Editing an antibody Fv against a Weissella acetyltransferase

The target is [ribosomal protein bS18]-alanine N-acetyltransferase from Weissella: MDFTFRDSTDAEELYAIAKAAYKGSPWSKKVFQNDLKGKFTKYLLIEADGETVGFVGGTHLGDELEITNVAVMPGFQGQHLGERLLREWFGRFEDGTRVLLEVRHRNKRAIRLYERLGFIIYNIREDYYRDPVEDAYLMDVTLPLRGEGE

The starting Fv, numbered sequentially along each chain, is: VH: EVQLVESGGGLVQPGGSLRLSCAASGFTIDEFEMNWVRQAPGKGLEWVSYIQKYNTYTYYADSVKGRFTISRDNAKNSLYLQMNSLRAEDTAVYYCARLPEGLSLSNPDYYQSYWGQGTLVTVSS VL: DIVMTQSPLSLPVTPGEPASISCRSSQSHLRRRRDEPVDWYLQKPGQSPQLLIYLNKLRASGVPDRFSGSGSGTDFTLKISRVEAEDVGVYYCMQRGRTHTFGQGTRLEIK

Predicted starting complex, target first:
């Protein structure tokens, strides 16, 4: 299986991936369209044999990169595609960049992925999420990432 | 058991230089953020510098930027602070410290705090 | 660098009474700085500092439950529900981030 990467500014394809990955997209198509209008917004897709199977997106401003969306298709979630995607994307930003994200504290799969990349929970925001109400873990790391298996 | 031992303090004239050392044991020094913190006699704590884990990125308090350099020698498991252009206001006990970095579900060591006993630097004519 | 302002700087307390120490960050509306956590330290006379609270509210190992932390953003509070003689010393907040900053310290004394 061959993996390739490309940038995206297409709200339709991002929405389709998010809808499949989350069994109902947390963002509408319109929210994606508005996000893509941002000057500092960047999205990267991962393709498997020419088919789009995931993306990561966020805002890069100065020496900080905030991840706002990560999605991987259900059939590919057990193949470390999330880690592969993030390592490729972060490699496009300068060393010394602080990468930041929020995640539901019960999302163990995502937290394990981020910890393998070297992220640490630097703060907790109580009752940050809705439907259901849930704390957020705020995680960060400074590039470059640890080498794989280190 | 984690232990941090500072050395290299002493009396130095204004404009002089001094190199502080901190020997770490009980953990691998490049796996944690390592800090220098100082306390002038009768005064409060002042954070001075840290060096990031896994890489060599360094950060400094404004009061020492351009004059102090933090570094690490992984082979010796040791942390250093090179202090140049010393001033009377740099007079303090200097602590080597491993401070909490946050919570980790996979590594509980990131929210522990360890301090050395400190080494005194006196900058006086 | 940010400034961390503690209040009060001197805190005489009758044993058995509650105590409260506040800490305020100078850069509250910076997007990432408002998410930076505060840790609390106690320096007892003649000792190196010891961690009491990390990530605003989590007690360090061995710290009694009469110590509690709260706050987010720019305003943080350490509370002692019932002060004991062993609690004397200087209390510091520290905000972590790209750089770290201690508050000036609050000296807690028994009246």
């Amino acid at each position: 299986m061959d993996f390739t990467f490309r940038d995206s500014t297409d709200a339709e394809e991002l929405y389709a991936i998010a809808k499949a990955a989350y069994k109902g997209s947390p963002w509408s198509k319109k929210v994606f369209q508005n996000d893509l209008k941002g000057k500092f917004t960047k999205y990267l897709l991962i393709e498997a044999d020419g088919e789009t199977v995931g993306f990561v997106g966020g805002t890069h401003l100065g020496d900080e990169l905030e991840i706002t969306n990560v999605a991987v298709m259900p059939g590919f979630q057990g193949q470390h595609l999330g880690e592969r995607l993030l390592r490729e994307w972060f490699g496009r930003f300068e060393d010394g960049t602080r990468v930041l994200l929020e995640v539901r504290h019960r999302n163990k799969r995502a937290i394990r992925l981020y910890e393998r990349l070297g992220f640490i929970i630097y703060n907790i925001r109580e009752d940050y999420y809705r439907d259901p109400v849930e704390d957020a873990y705020l995680m960060d790391v400074t590039l470059p990432l640890r080498g794989e298996g280190e | 058991e984690v232990q941090l031992v500072e050395s290299g303090g002493g009396l130095v004239q204004p404009g002089g230089s001094l190199r502080l050392s901190c020997a770490a044991s009980g953990f691998t020094i490049d796996e944690f953020e390592m800090n220098w913190v100082r306390q002038a006699p009768g005064k409060g704590l002042e954070w001075v510098s840290y060096i990031q884990k896994y890489n060599t990125y360094t950060y400094y308090a404004d009061s020492v930027k351009g004059r102090f350099t933090i570094s690490r020698d992984n082979a010796k498991n040791s942390l250093y602070l090179q202090m140049n252009s010393l001033r009377a206001e740099d007079t303090a006990v200097y602590y080597c410290a491993r401070l909490p970095e946050g919570l980790s579900l996979s590594n509980p060591d990131y929210y522990q705090s360890y301090w050395g006993q400190g080494t005194l630097v006196t900058v006086s004519s | 660098d940010i400034v961390m302002t503690q209040s009060p700087l001197s805190l005489p307390v009758t044993p058995g009474e509650p105590a409260s120490i506040s800490c305020r960050s100078s850069q509250s509306h910076l997007r990432r700085r408002r998410d930076e956590p505060v840790d609390w330290y106690l320096q007892k006379p003649g000792q190196s500092p010891q961690l009491l609270i990390y990530l605003n509210k989590l007690r360090a190992s061995g710290v009694p439950d009469r110590f509690s932390g709260s706050g987010s953003g720019t305003d943080f509070t350490l509370k002692i529900s019932r002060v004991e003689a062993e609690d004397v010393g200087v209390y510091y907040c520290m905000q972590r981030g790209r750089t770290h900053t201690f508050g000036q310290g609050t000296r807690l004394e028994i009246k």

All structures and binding outcomes here are computed predictions, and none has been measured.

Step 1. Is the light D35P variant a weaker or stronger partner for the target?

Result: Far weaker, the prediction says. Light D35 forms a salt bridge with target R125, rests against target L138 and hydrogen-bonds through its backbone to target N123. Proline has no charge or backbone NH and restricts the loop's shape, any of which could explain why the variant cannot be placed reliably. The starting Fv remains the working design.

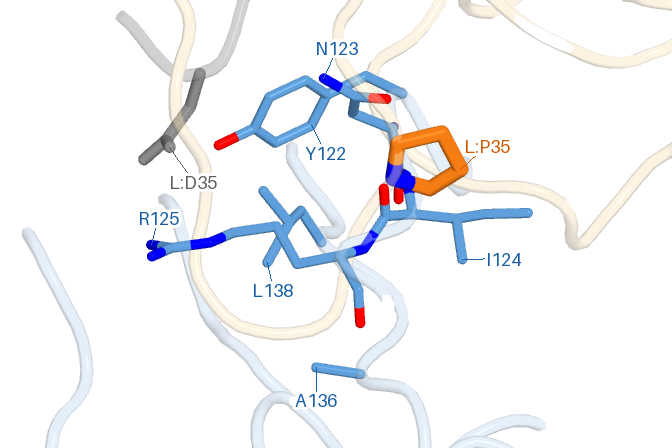
Light D35P near target N123, R125 and L138, overlaid on the earlier pose, with the old side chain gray, the new one orange and target residues blue. These views use one predicted model apiece and draw its polar contacts as dashes; a bond that most other predictions lack is treated as absent in the text.

Step 2. Does binding go down after heavy N55F?

Result: Yes, predicted binding falls sharply. Heavy N55 only grazes target T142 and L143. A bulky, nonpolar ring may not fit where the small amide sits, but there is no dependable model of the variant complex to confirm this. The edit is dropped.

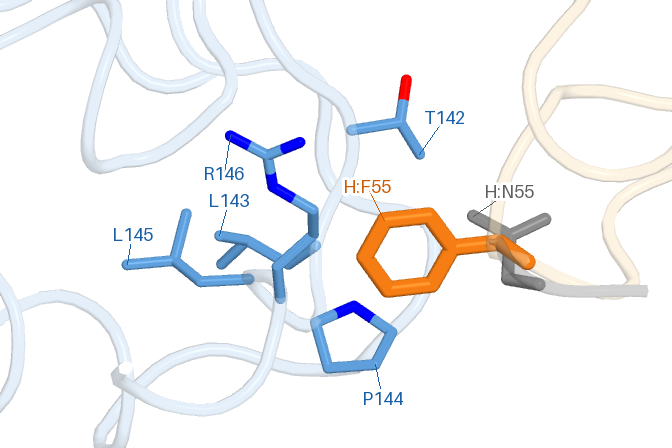
Heavy N55F near target T142, L143 and P144, overlaid on the earlier pose.

Step 3. Should heavy Y54R/S106H be avoided?

Result: Yes, modelled binding drops steeply. Heavy Y54 lies against target R146 and hydrogen-bonds to it, while heavy S106 bonds to target E115 through both backbone and side chain. Arginine could repel target R146, and histidine could crowd target E115. The variant's position is uncertain, and neither edit can be blamed alone. Both are discarded.

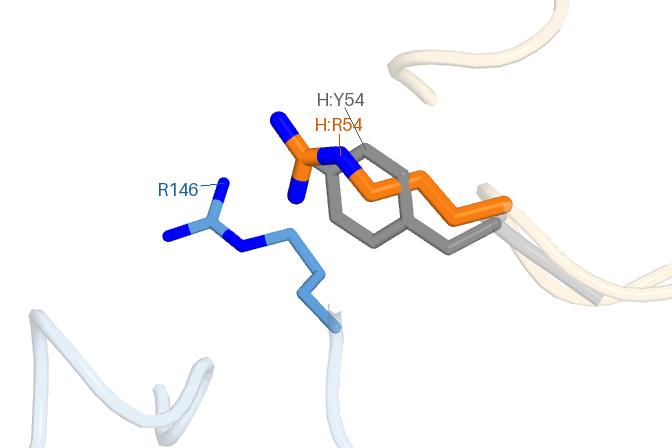
Heavy Y54R near target R146, overlaid on the earlier pose.

Step 4. Is binding diminished in the light R32P variant?

Result: Yes, it is predicted to be greatly diminished. Light R32, in CDR-L1, touches target L100 and pairs with the negative charge of target E66. Proline cannot make that salt bridge and may distort the loop. No convincing complex emerges, and the working design stands.

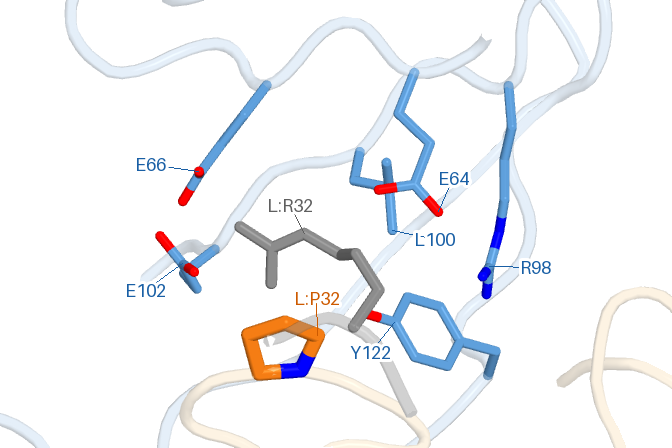
Light R32P near target E64, E66 and L100, overlaid on the earlier pose.

Step 5. Does heavy Y57V make a weaker or stronger partner?

Result: Stronger, by prediction. In CDR-H2, heavy Y57 leans on target D95 and G96, and valine keeps only the glycine contact. Nearby, heavy N55 gains a hydrogen bond to the backbone of target T142 and settles against target P144, although heavy S104 loses its bond to target E115. The smaller side chain may let CDR-H2 sit closer. Heavy Y57V enters the working design.

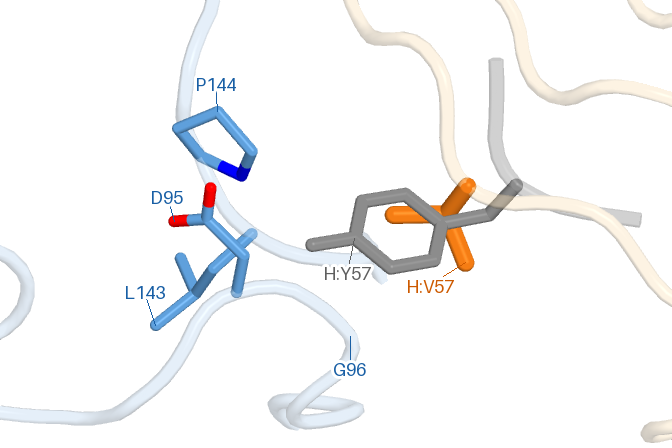
Heavy Y57V near target D95, G96, L143 and P144.

Step 6. Does binding fall after heavy Y110L/light R98D?

Result: Yes, computed binding falls a long way. Leucine at heavy 110 still contacts target I120, as tyrosine does. Light R98 forms a salt bridge with target D63, bonds to the backbones of target D63 and G96 and touches target R98, whereas aspartate holds no lasting contact. Heavy N55, heavy V57 and light D35 also lose contacts. Charge reversal beside target D63 is a plausible cause, though it is not tested alone. Neither edit is kept.

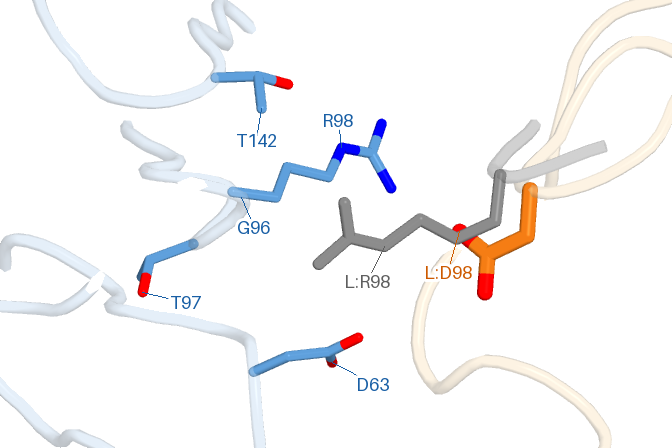
Light R98D near target D63, G96 and R98.

Step 7. Should light R34F be avoided?

Result: Not necessarily; it is predicted to be about neutral. Light R34 has no stable partner on the target, while phenylalanine nestles against target E66, L100 and L101. Light R33 gains a salt bridge to target E66 and contact with target E102, and the light R32 backbone bonds to target R125. However, light R32 loses its bridge to target E64, and light D35 leaves target L138. Gains and losses seem to cancel, and the working design is unchanged.

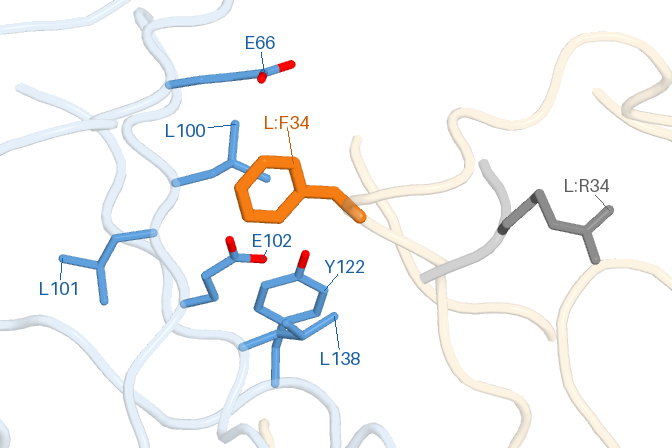
Light R34F near target E66, L100 and L101, with the earlier binder overlaid on the new pose.

Step 8. With heavy V57 in place, does light R32P diminish binding?

Result: Yes, severely, according to the model. Here light R32 lies along target E64 and E66 and forms salt bridges with them. Proline offers this acidic patch no positive charge, which may be part of why no reliable pose is found. The edit is set aside.

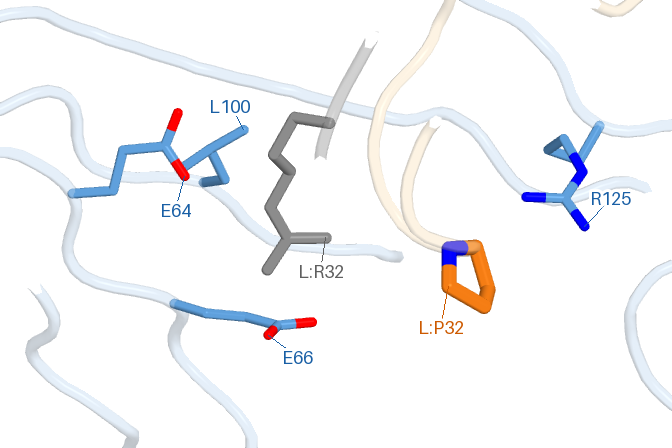
Light R32P near target E64, E66, L100 and R125, overlaid on the earlier pose.

Step 9. Is the heavy E101Q/light R34F variant a weaker or stronger partner?

Result: Stronger, the prediction says. Heavy E101, in CDR-H3, rests on target I120, whereas glutamine only brushes target I120, I121 and Y122. Light F34 again replaces an unengaged arginine and meets target E66, L100 and L101. Hydrogen bonds appear from heavy K53 to the target G118 backbone, from heavy S104 to target E115 and from the light R32 backbone to target R125. Light R32 loses its bridge to target E64, and light D35 loses both its bridge to target R125 and its contact with target L138.

Since light R34F alone is neutral, heavy E101Q appears to tip the balance, perhaps by removing negative charge from a loop that binds target E115. Whether it helps without the phenylalanine is unknown. Both edits join the working design.

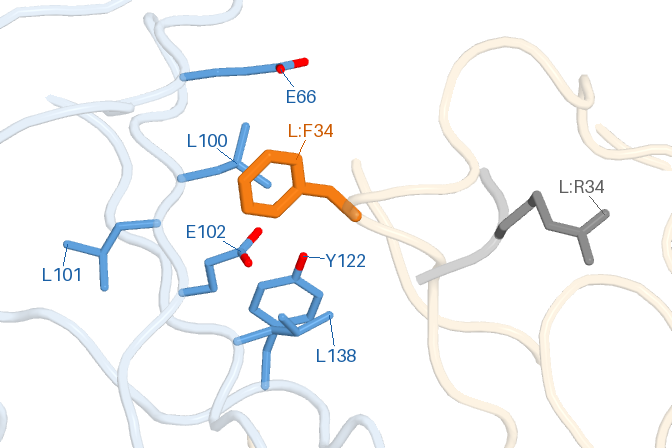
Light R34F near target E66, L100, L101 and E102, with the earlier binder overlaid on the new pose.

Step 10. Does binding go down after heavy T56S/light R32P?

Result: Yes, expected binding is far lower. Heavy T56 has no persistent target contact, and light R32 now holds target R125 through its backbone. The variant has no trustworthy placement. Steps 4 and 8 cast suspicion on proline, but this pair cannot separate the two effects. Both edits are dropped.

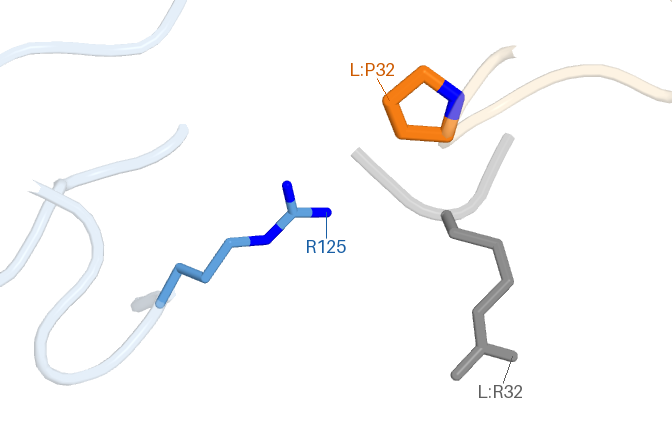
Light R32P near target R125.

Step 11. Should light D35P be avoided in the current working design?

Result: Yes, predicted binding drops heavily, and the complex is poorly defined. Light D35 now has just its backbone hydrogen bond to target N123. Because its salt bridge is already gone, the penalty probably reflects backbone bonding or loop shape more than lost charge. Aspartate stays.

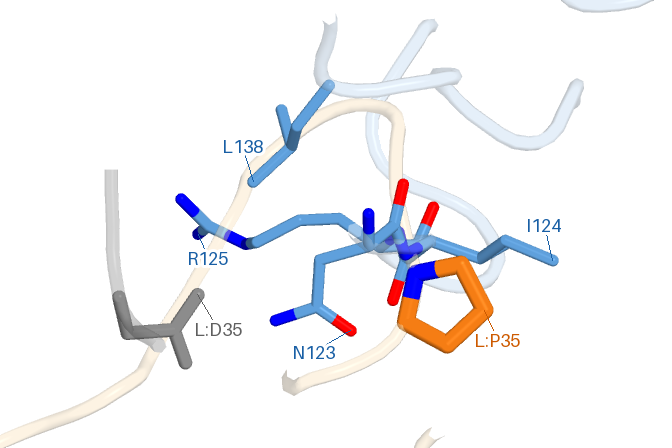
Light D35P near target N123, I124 and R125, overlaid on the earlier pose.

Step 12. Is binding diminished in the heavy T56S/light D35P variant?

Result: Yes, modelled binding is much diminished. Serine trims a methyl group from a residue with no regular target contact, while proline replaces the residue bonded to target N123. No credible pose results. Proline alone does similar harm in step 11, so serine's effect cannot be read here. Neither edit is kept.

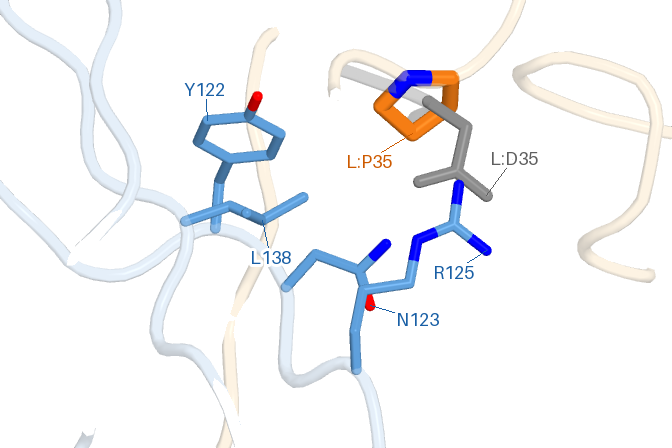
Light D35P near target Y122, N123, R125 and L138.

Step 13. Does light R32P alone make the working design a weaker or stronger partner?

Result: Far weaker, as computed. Light R32 contributes a backbone bond to target R125 here, with no salt bridge, yet proline again leaves the binding position unresolved. Its cost in every background tried suggests that CDR-L1 needs a backbone arrangement proline cannot provide. Arginine stays.

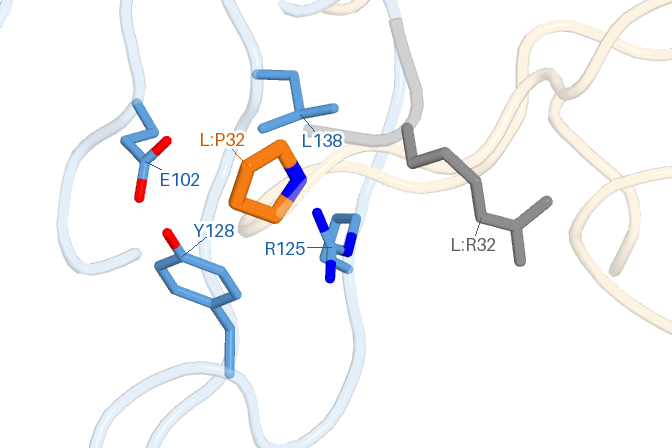
Light R32P near target E102, R125 and Y128, overlaid on the earlier pose.

Step 14. Does binding fall after heavy T56S alone?

Result: Yes, predicted binding falls. Neither threonine nor serine steadily touches the target, but heavy Y54 loses its hydrogen bond to target R146 and heavy V57 comes away from target G96. Threonine's branched side chain may brace CDR-H2 so that its neighbours reach their partners. The edit is not carried forward.

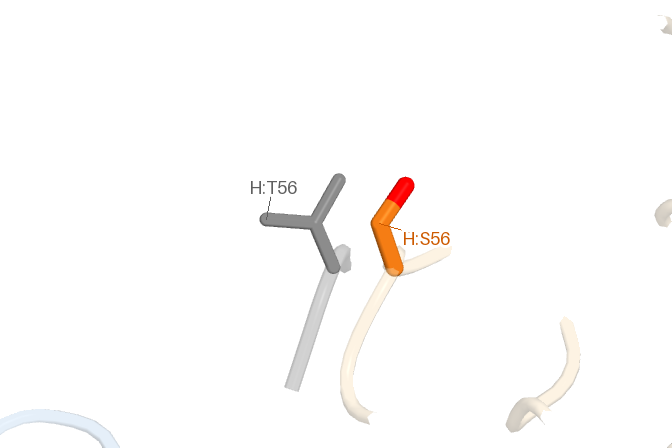
Heavy T56S, with no target residue close enough to show.

Step 15. Should heavy K53R be avoided?

Result: Yes, computed binding drops sharply. Heavy K53 hydrogen-bonds to the backbone of target G118, while arginine finds no lasting partner. The Fv shifts on the target, and light R31 loses its salt bridge to target E64. Charge is preserved, so arginine's larger, flatter tip may be a poor fit. Lysine stays.

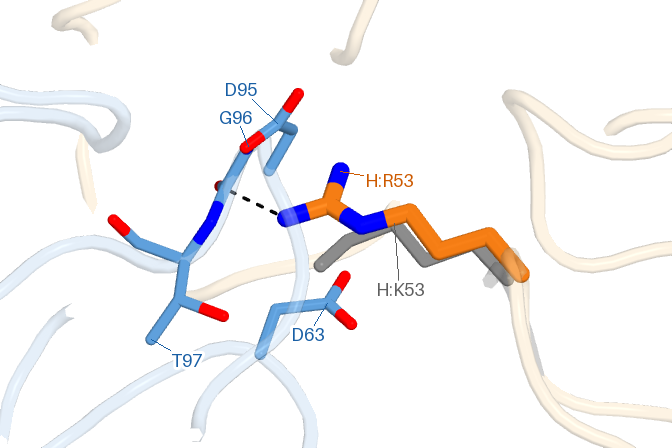
Heavy K53R near target D63, D95, G96 and T97, with the earlier binder overlaid on the new pose.

Step 16. Is binding diminished in the heavy S106T/light D35P variant?

Result: Yes, the predicted loss is large. Heavy S106 grips target E115 with backbone and hydroxyl, and light D35 bonds to target N123. Threonine keeps a hydroxyl and adds bulk, but the complex is too uncertain to show whether it fits. Proline could account for the loss by itself. Both edits are discarded.

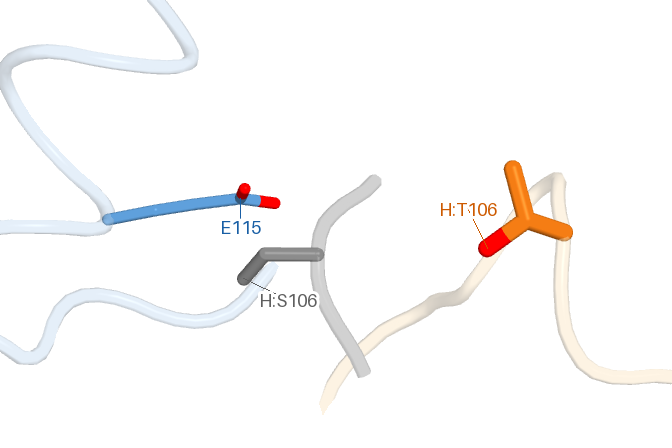
Heavy S106T near target E115, overlaid on the earlier pose.

The best design comes from step 9, carries heavy Y57V/E101Q and light R34F, and has a confidently modelled interface. It is predicted to bind better than the start: VH: EVQLVESGGGLVQPGGSLRLSCAASGFTIDEFEMNWVRQAPGKGLEWVSYIQKYNTVTYYADSVKGRFTISRDNAKNSLYLQMNSLRAEDTAVYYCARLPQGLSLSNPDYYQSYWGQGTLVTVSS VL: DIVMTQSPLSLPVTPGEPASISCRSSQSHLRRRFDEPVDWYLQKPGQSPQLLIYLNKLRASGVPDRFSGSGSGTDFTLKISRVEAEDVGVYYCMQRGRTHTFGQGTRLEIK

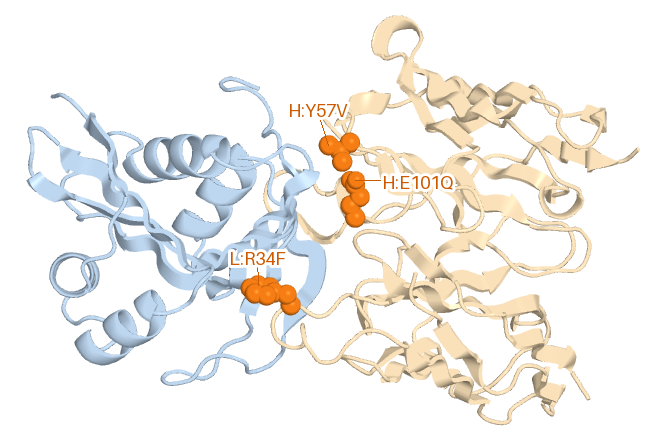
The final complex, with the target pale blue, the binder pale orange, and heavy Y57V/E101Q and light R34F as orange spheres.

On the heavy chain, the predictions favor a CDR-H3 that surrounds target E115 with hydrogen bonds from S104, L105 and S106, pairs the L103 backbone with target I121 and lays Y110 against target I120. Neutral glutamine is preferred to glutamate at heavy 101, at least alongside light F34. In CDR-H2 they favor lysine at 53 for target G118, a small amide at 55, threonine at 56 and compact valine at 57, with heavy Q52 and Y54 bonding to target T142 and R146.

On the light chain, the favored design matches charges: R31, R33, K57 and R98 meet target E64, E66 with E102, E126 and D63 respectively, while light E36 meets target R98. An aromatic ring at light 34 covers target L100 and L101, and the backbones of light 32 and 35 hold target R125 and N123.

The predictions argue most consistently against proline at light 32 or 35. They also disfavor a bulky ring at heavy 55 and, on evidence from paired edits only, like charges facing target D63 or R146. Even conservative swaps such as heavy K53R and T56S cost predicted binding, so shape appears to matter here as well as charge.